# Substitutions in a minibinder against a Haplochromini Ig-like domain

The target is an Ig-like domain-containing protein from Haplochromini.

Target sequence: MEVKDGEESIQLPFKSTGDLPDDIRVKWWRDDPEPMVMVHVYQNKSDQPDKQDEEYRGRTETSKKLLETGNLSLTLKHPTVSDTGRYRCRVDSRNIWREKTVLLKVGDQVWPFAHSL

Starting binder: MRLRRKRLSPEIRAMLRNAYENYRREQGLFRNVSLDVFIEMIEVMVGNYTGNLRAGYRAFLRFLRARGLSREEATSAFFVFQSVLDDL

A model of the two together, with the target as the first chain:
């Protein structure tokens, strides 16, 4: 997916079935470009900001009703070009294993020709 | 890497089978890798993990690539390994 620098926020899409068990874990990583960074962690029924890489703390959120709705989409606030990369999400519990990959490109220019110089 | 192997519980091995089958079905990955070899690679990474995912990432990717995994397979296997650490 592609977005422009200057958006207030974007969503990295991941929708699952509703009524998820309350022991699920949801993790979002960016694994390309290197180094791999932990973008968002939900487990033990709450967000875990101390497990996030510093550059993502305060900039990420998931639905407050993620268990009921199955909406695992990640909101990323104030995306910049440095957020460009491959994002992966794992959702797992005792009986669940699902993964989604989202390719994010954040444009940084008002003019497309500024890149070619 | 001189390799130890940490035997994983039947519950974790069942999760590994689910992940393996998902990758084969949904992404066509690990088609030339048996379930036993997949589990072994995860157990080796667990047995040699030093407590720092970021520092270990490249070494473990090299280990996985040396076992014949594609880059995509190696990154996926590392992702599975990370999930196992949460269960220990």
């Amino acid at each position: 997916m592609e977005v422009k620098d200057g958006e207030e926020s974007i969503q990295l899409p991941f929708k699952s079935t509703g009524d998820l068990p309350d022991d699920i874990r949801v993790k979002w990583w960016r694994d390309d470009p290197e180094p791999m960074v932990m973008v968002h962690v939900y487990q033990n029924k709450s967000d875990q900001p101390d497990k996030q890489d510093e550059e993502y703390r305060g900039r990420t959120e998931t639905s407050k009703k993620l268990l009921e709705t199955g909406n695992l989409s990640l909101t990323l606030k104030h995306p910049t070009v440095s957020d460009t990369g491959r994002y992966r999400c794992r959702v797992d519990s005792r009986n669940i294993w699902r993964e989604k990959t989202v390719l994010l490109k954040v444009g940084d220019q008002v003019w497309p020709f500024a890149h070619s110089l | 890497m001189r390799l130890r192997r940490k035997r994983l519980s039947p519950e974790i091995r069942a999760m590994l089978r689910n992940a393996y089958e998902n990758y084969r079905r949904e992404q066509g990955l690990f088609r030339n890798v048996s379930l036993d070899v997949f589990i072994e690679m995860i157990e080796v990474m667990v047995g040699n993990y030093t407590g720092n995912l970021r520092a270990g990432y490249r070494a473990f990717l090299r280990f996985l690539r040396a076992r014949g995994l594609s880059r995509e397979e190696a990154t996926s296997a590392f992702f599975v390994f990370q999930s196992v650490l949460d269960d220990l």

Every structure and every effect on binding here is a computer prediction rather than a measurement.

## Step 1: Y23I, V80W and S83N

Binder Y23, V80 and S83 all lie against target W97, and Y23 also hydrogen-bonds to target E99. Is replacing all three better, worse or a tie?

Worse, by prediction. The variant cannot be placed reliably, so its contacts are unknown. A bulky tryptophan may crowd target W97, but any of the substitutions could be responsible. The starting design stays.

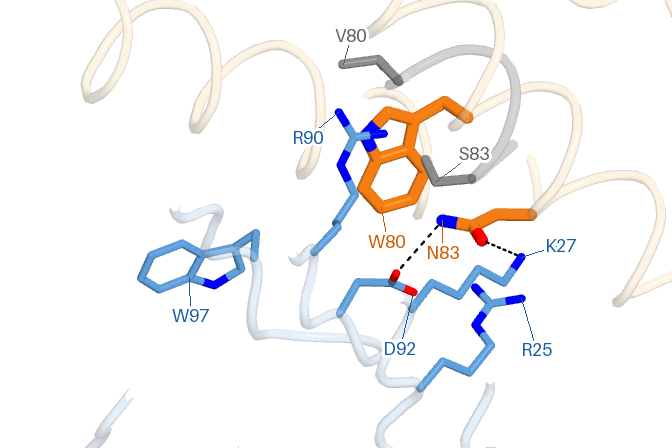
S83N and V80W near target R90, D92 and W97, with old side chains gray, new ones orange and target residues blue. Only one of the repeated predictions is pictured each time, with dashes for its possible hydrogen bonds; the text follows the consensus of the predictions, so the two can differ.

## Step 2: E72Q, F78D and S83K

Binder F78 rests on target M36 and S83 on target W97, while E72 has no regular partner. How do these substitutions affect recognition?

Predicted recognition suffers badly, and they are dropped. No dependable structure emerges, though putting charges against two largely nonpolar side chains is plausibly costly.

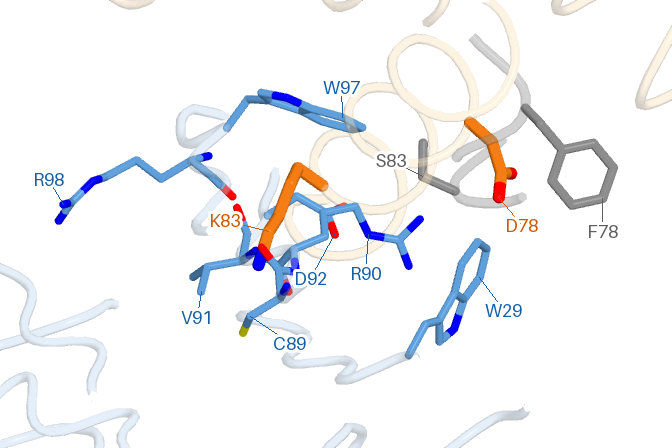
S83K and F78D overlaid on the earlier pose, near target W29, R90 and W97.

## Step 3: Q27N and F79Y

Binder Q27 grazes target E99, and F79 sits against target W29 and R90. Does this pair of substitutions impair binding?

Yes, predicted binding is impaired, and neither is kept. The binder's placement becomes uncertain. Tyrosine's hydroxyl may fit poorly, or asparagine may be too short.

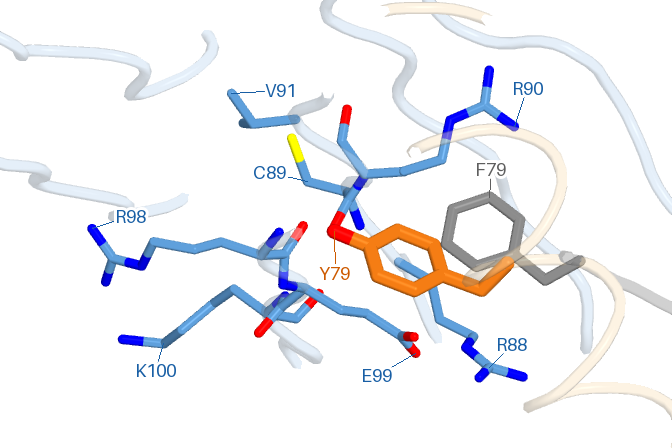
F79Y overlaid on the earlier pose, near target R88, R90 and E99.

## Step 4: A19L and D86P

Binder A19 touches target W97, and D86 forms a salt bridge with target K27. Do leucine and proline make the binder stickier?

No, it is predicted to be less sticky, so the starting design stays. There is no trustworthy pose to inspect. Proline removes a charge and tends to distort helices, while leucine may need more room than is available.

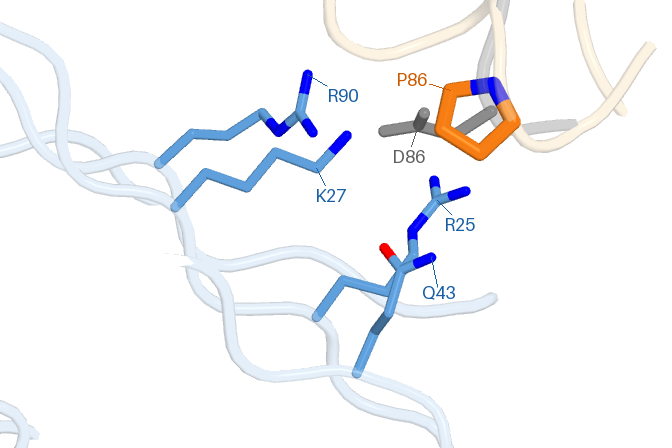
D86P overlaid on the earlier pose, near target R25, K27 and Q43.

## Step 5: F78V and F79H

On binder helix 4, F78 meets target M36 and F79 meets target W29 and R90. Is the variant a poorer binder than the best design so far?

No, it is computed to be about equivalent, and is not adopted. Binder V78 loses target M36, but H79 touches both M36 and W29 and has a backbone hydrogen bond with target R90. Binder E72 also pairs with target R88. These gains may offset the loss.

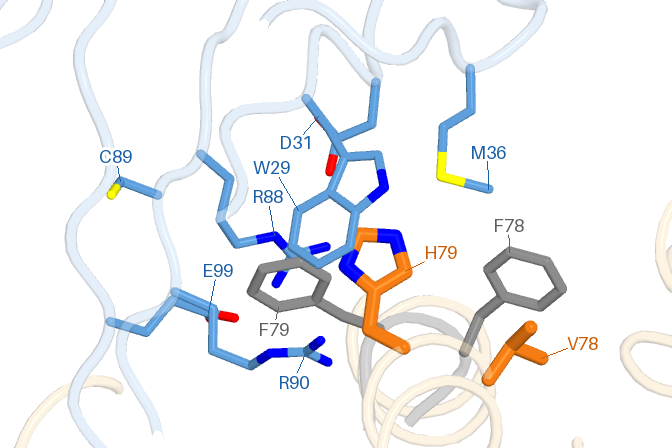
F79H and F78V near target W29, M36 and R90.

## Step 6: R2P, Y57R and D86E

Binder R2, in a loop, makes no lasting contact. Y57 on helix 3 leans on target M36, and D86 on helix 4 pairs with target K27. Would these substitutions be a gain or a loss?

A predicted gain, and all three are carried forward. In a shifted pose, binder R57 keeps target M36 and adds a salt bridge to target D53, while E86 reaches both target R25 and K27. Binder R58 loses target E34. The new charge pairs probably help, though no substitution is tested alone.

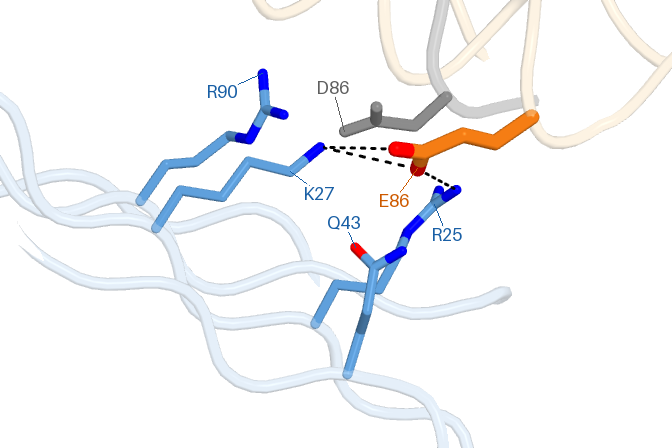
D86E near target R25, K27 and Q43.

## Step 7: N22F and R57Y

Binder N22, on helix 1, touches target W97 and hydrogen-bonds to its backbone, while R57 contacts target M36 and D53. Does this variant count as better, worse or a tie?

It is predicted to be worse and is set aside. The pose moves, and binder F22 spreads over target W97, R98 and E99, but Y57 retains only target M36. The added surface may not repay the lost polar bonds.

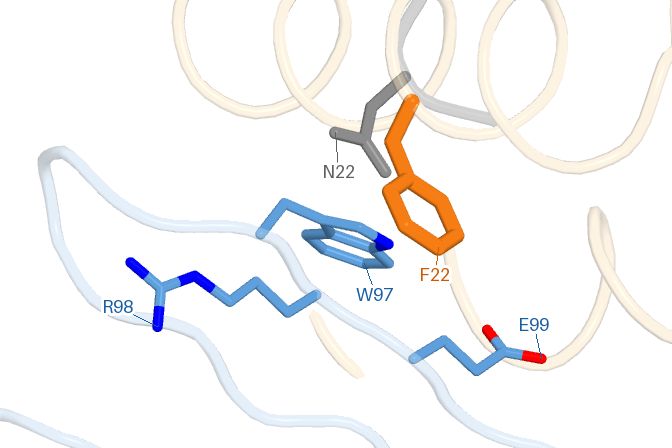
N22F beside target W97, R98 and E99.

## Step 8: F78W

Binder F78 lies against target M36. What does a larger ring do to recognition?

Recognition is expected to suffer, so phenylalanine stays. The binder adopts a different pose in which W78 has no consistent partner, suggesting that tryptophan does not fit the earlier arrangement.

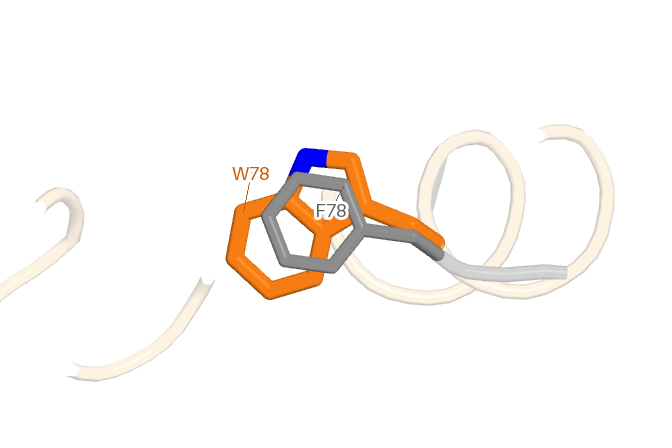
F78W with the old binder overlaid on the new pose, and no target residue close enough to draw.

## Step 9: E72Q and F79Y

Binder E72 now forms a salt bridge with target R88, and F79 nestles among target W29, M36 and M38. Do these substitutions impair binding?

Yes, severely in the prediction, and both are discarded. The complex is too uncertain to read. Glutamine gives up the charge pair, and tyrosine again accompanies a decline, perhaps because its hydroxyl is awkward in this nonpolar patch.

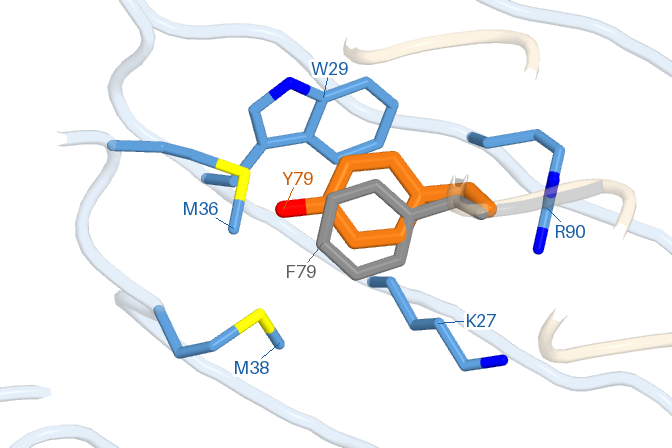
F79Y overlaid on the earlier pose, near target W29, M36 and M38.

## Step 10: F79R and E86D

Binder F79 occupies that same patch, and E86 bridges target R25 and K27. Is the binder stickier with arginine and aspartate?

No, it is modelled as far less sticky, without a reliable pose, and neither is retained. Arginine would bring positive charge near target K27 and R90, and aspartate has less reach; either could hurt.

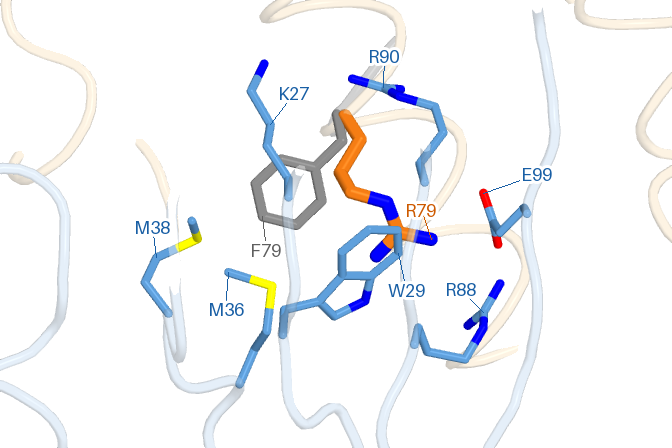
F79R overlaid on the earlier pose, near target K27, W29, M36 and R90.

## Step 11: S76W

Binder S76, on helix 4, hydrogen-bonds to target R88 and E99. Does tryptophan here make a poorer binder?

Yes, a far poorer one by prediction, so serine stays. No convincing placement is found. The large ring probably cannot fit where a small hydroxyl serves two charged partners.

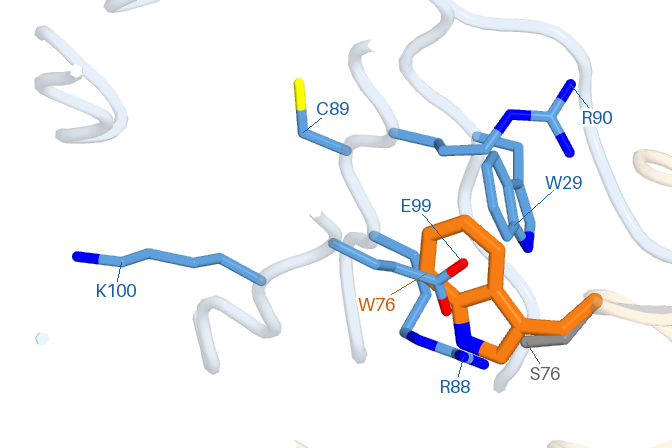
S76W overlaid on the earlier pose, near target R88, R90 and E99.

## Step 12: N18S

Binder N18, on helix 1, only brushes target W97. Would serine be a gain or a loss?

A large predicted loss, and asparagine remains. Binder S18 hydrogen-bonds to the backbone of target R94, but the pose shifts, breaking the links from binder Q27 to target E99 and from binder R57 to target D53. Those losses may matter, although the local contacts do not explain so large an effect.

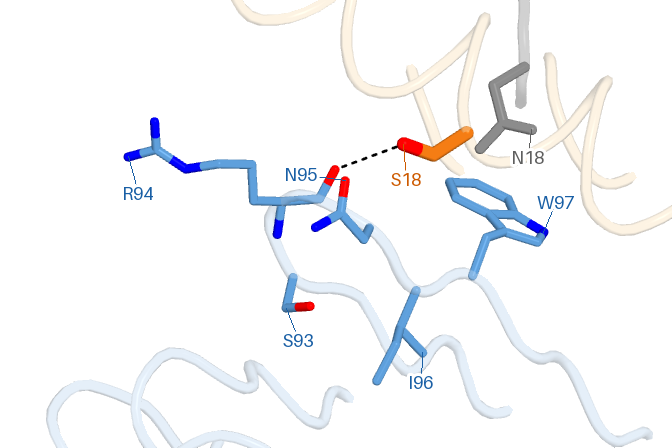
N18S near target R94, N95 and W97.

## Step 13: Y23V

Binder Y23, on helix 1, touches and hydrogen-bonds to target W97 and E99. Is valine better, worse or a tie?

Better, as computed, and Y23V joins the best design so far. V23 still touches target E99, while binder E26 gains a salt bridge with target R98 and a hydrogen bond to the backbone of E99. Several other hydrogen bonds disappear. The smaller side chain may let the helix settle more favorably against this strand.

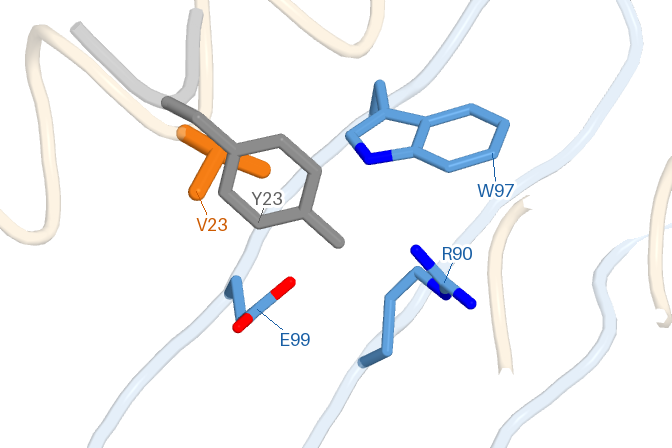
Y23V near target R90, W97 and E99.

## Step 14: F79M and Q82E

Binder F79 contacts target W29, M36 and M38, and Q82, a helical turn away, hydrogen-bonds to target K27. How does recognition respond to this pair?

Predicted recognition improves greatly, and both are carried forward. Binder M79 keeps the ring's partners and also reaches target K27, with which E82 now forms a salt bridge. A flexible nonpolar chain and a complementary charge both seem suited to this site, but their shares are not separated here.

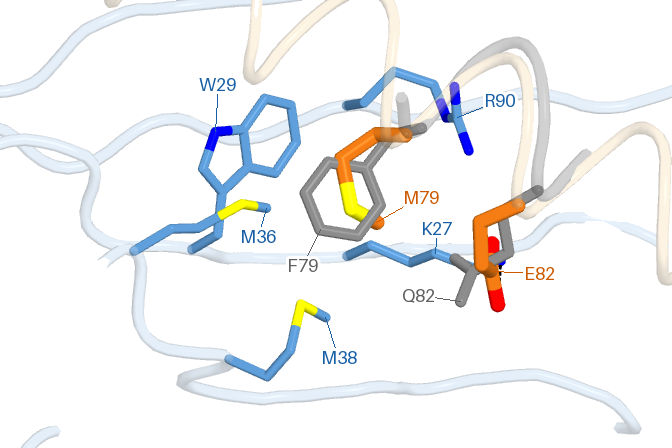
F79M and Q82E near target K27, W29, M36 and M38.

## Step 15: D87R

Binder D87, near the end of helix 4, pairs with target R25. Does reversing its charge impair binding?

No, predicted binding is left about intact, and aspartate is kept. Binder R87 sits near the like charge of target R25 but finds a salt bridge with target D92, which may compensate.

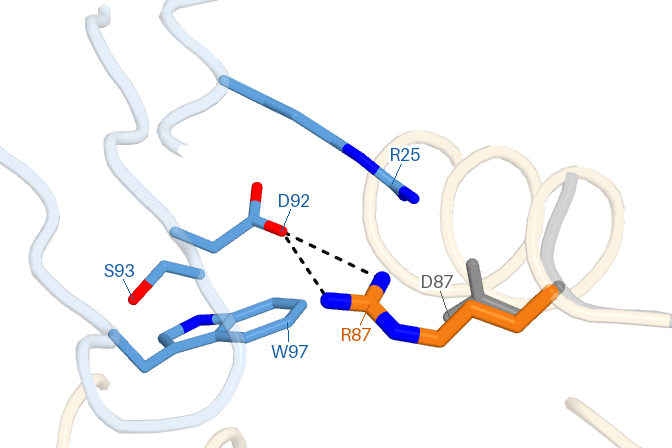
D87R near target R25 and D92.

## Step 16: N22Y and E82Q

Binder N22 rests on target W97, and E82 pairs with target K27. Do these substitutions make the binder stickier?

No, it is expected to be less sticky, and both are dropped. Binder Y22 covers target W97, R98 and E99, but binder E26 loses its salt bridge to R98. Q82 hydrogen-bonds to target K27 without pairing charges. As in step 7, an aromatic ring at 22 seems not to make up for lost salt bridges.

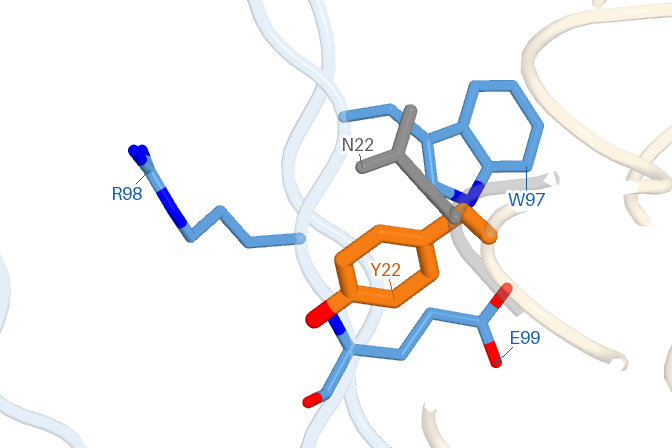
N22Y beside target W97, R98 and E99.

## Step 17: N22D and T75V

Binder N22 touches target W97, while T75 on helix 4 hydrogen-bonds to target W29 and D31 and touches M36. Is this variant a poorer binder?

No, it is predicted to be roughly equivalent, and the best design so far stands. Binder D22 gains a hydrogen bond to the backbone of target E99 as binder E26 loses its own. V75 keeps contact with target D31 and M36, suggesting that threonine's hydrogen bonds are dispensable or compensated.

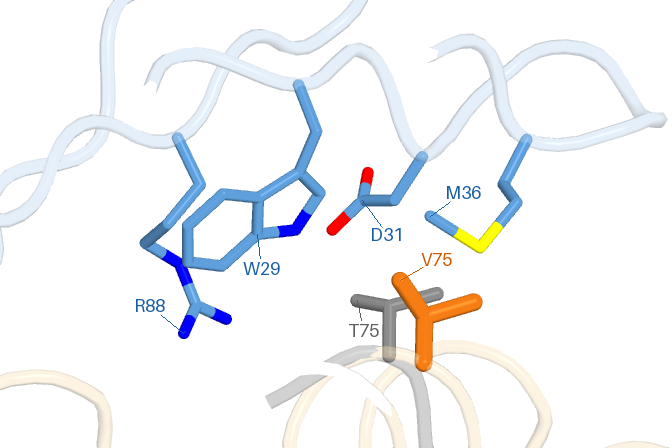
T75V near target W29, D31 and M36.

## Step 18: R54A, L61R and E86D

On binder helix 3, R54 bonds to target D53 and the backbone of D50, and L61 lies on target M36. Binder E86 engages target R25, K27 and Q43. Would replacing them be a gain or a loss?

A large computed loss, and none is kept. Binder A54 loses contact, and D86 keeps its salt bridges but not target Q43. Binder R61 pairs with target E34 as binder R65 lets go of it. Losing the R54 bonds is a plausible cause, but is not isolated.

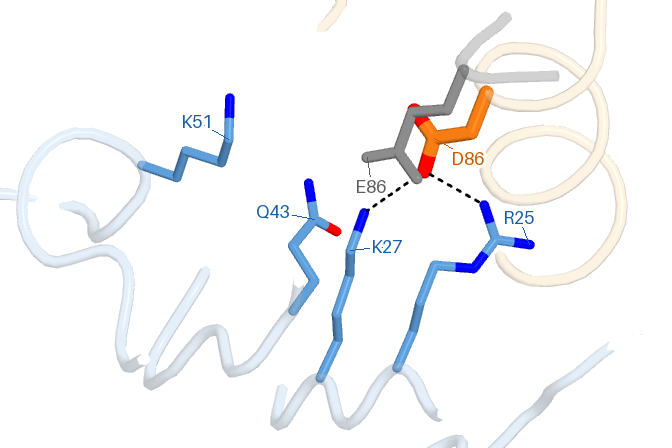
E86D near target R25, K27 and Q43.

## Step 19: T75G and S83Y

Binder T75 contacts target W29, D31 and M36, and S83 hydrogen-bonds to target R90. Is this variant better, worse or a tie?

A predicted tie, and it is not adopted. Binder G75 hardly reaches the target, while Y83 lies across target R25, R90, D92 and W97. Contact gained at one position may balance contact lost at the other.

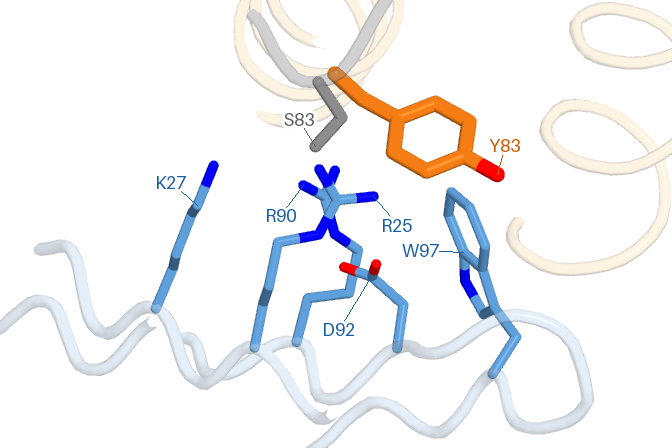
S83Y near target R25, R90, D92 and W97.

## The design with R2P, Y23V, Y57R, F79M, Q82E and D86E

The best design overall comes from step 14. It has a confidently modelled interface and is predicted to bind far better than the start.

Final binder: MPLRRKRLSPEIRAMLRNAYENVRREQGLFRNVSLDVFIEMIEVMVGNYTGNLRAGRRAFLRFLRARGLSREEATSAFMVFESVLEDL

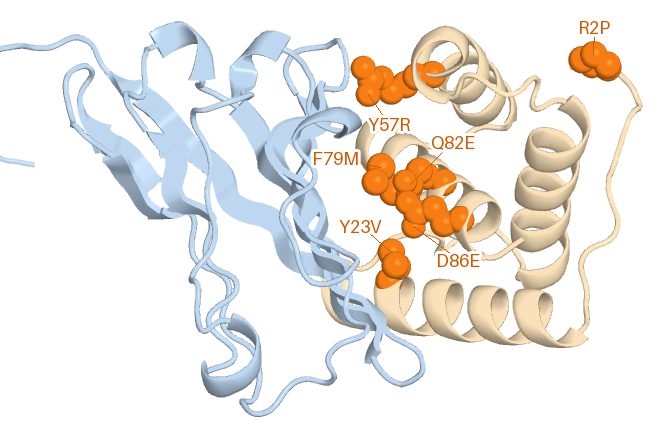
The final complex, with the target pale blue, the binder pale orange and side chains that differ from the start as orange spheres.

## What this target wants from a binder

The predictions favor a nonpolar center ringed by matched charges. Binder position 79 meets target W29, M36 and M38, and methionine there does best in combination with E82. Binder F78 and L61 add nonpolar cover for target M36.

Around this center, the favored design has acidic residues at binder 82 and 86 for target K27 and R25, and at 72 for target R86. Arginines at binder 54 and 57 face target D53, and those at 65 and 71 face the loop around target E34. Much of this evidence comes from combined substitutions or contacts alone.

Along target W97 to E99, the predictions favor valine over tyrosine at binder 23, asparagine over serine at 18, and a small polar serine at 76. Position 87 tolerates either charge, and 75 and 83 can vary in some combinations.

They argue against tryptophan at binder 76 or 78. Less certainly, because other substitutions come along, they disfavor tyrosine or arginine at 79, aromatic rings at 22, proline at 86, aspartate at 78 and removing the charges that face target D53 and K27. A side chain that touches more of the target does not necessarily improve predicted binding.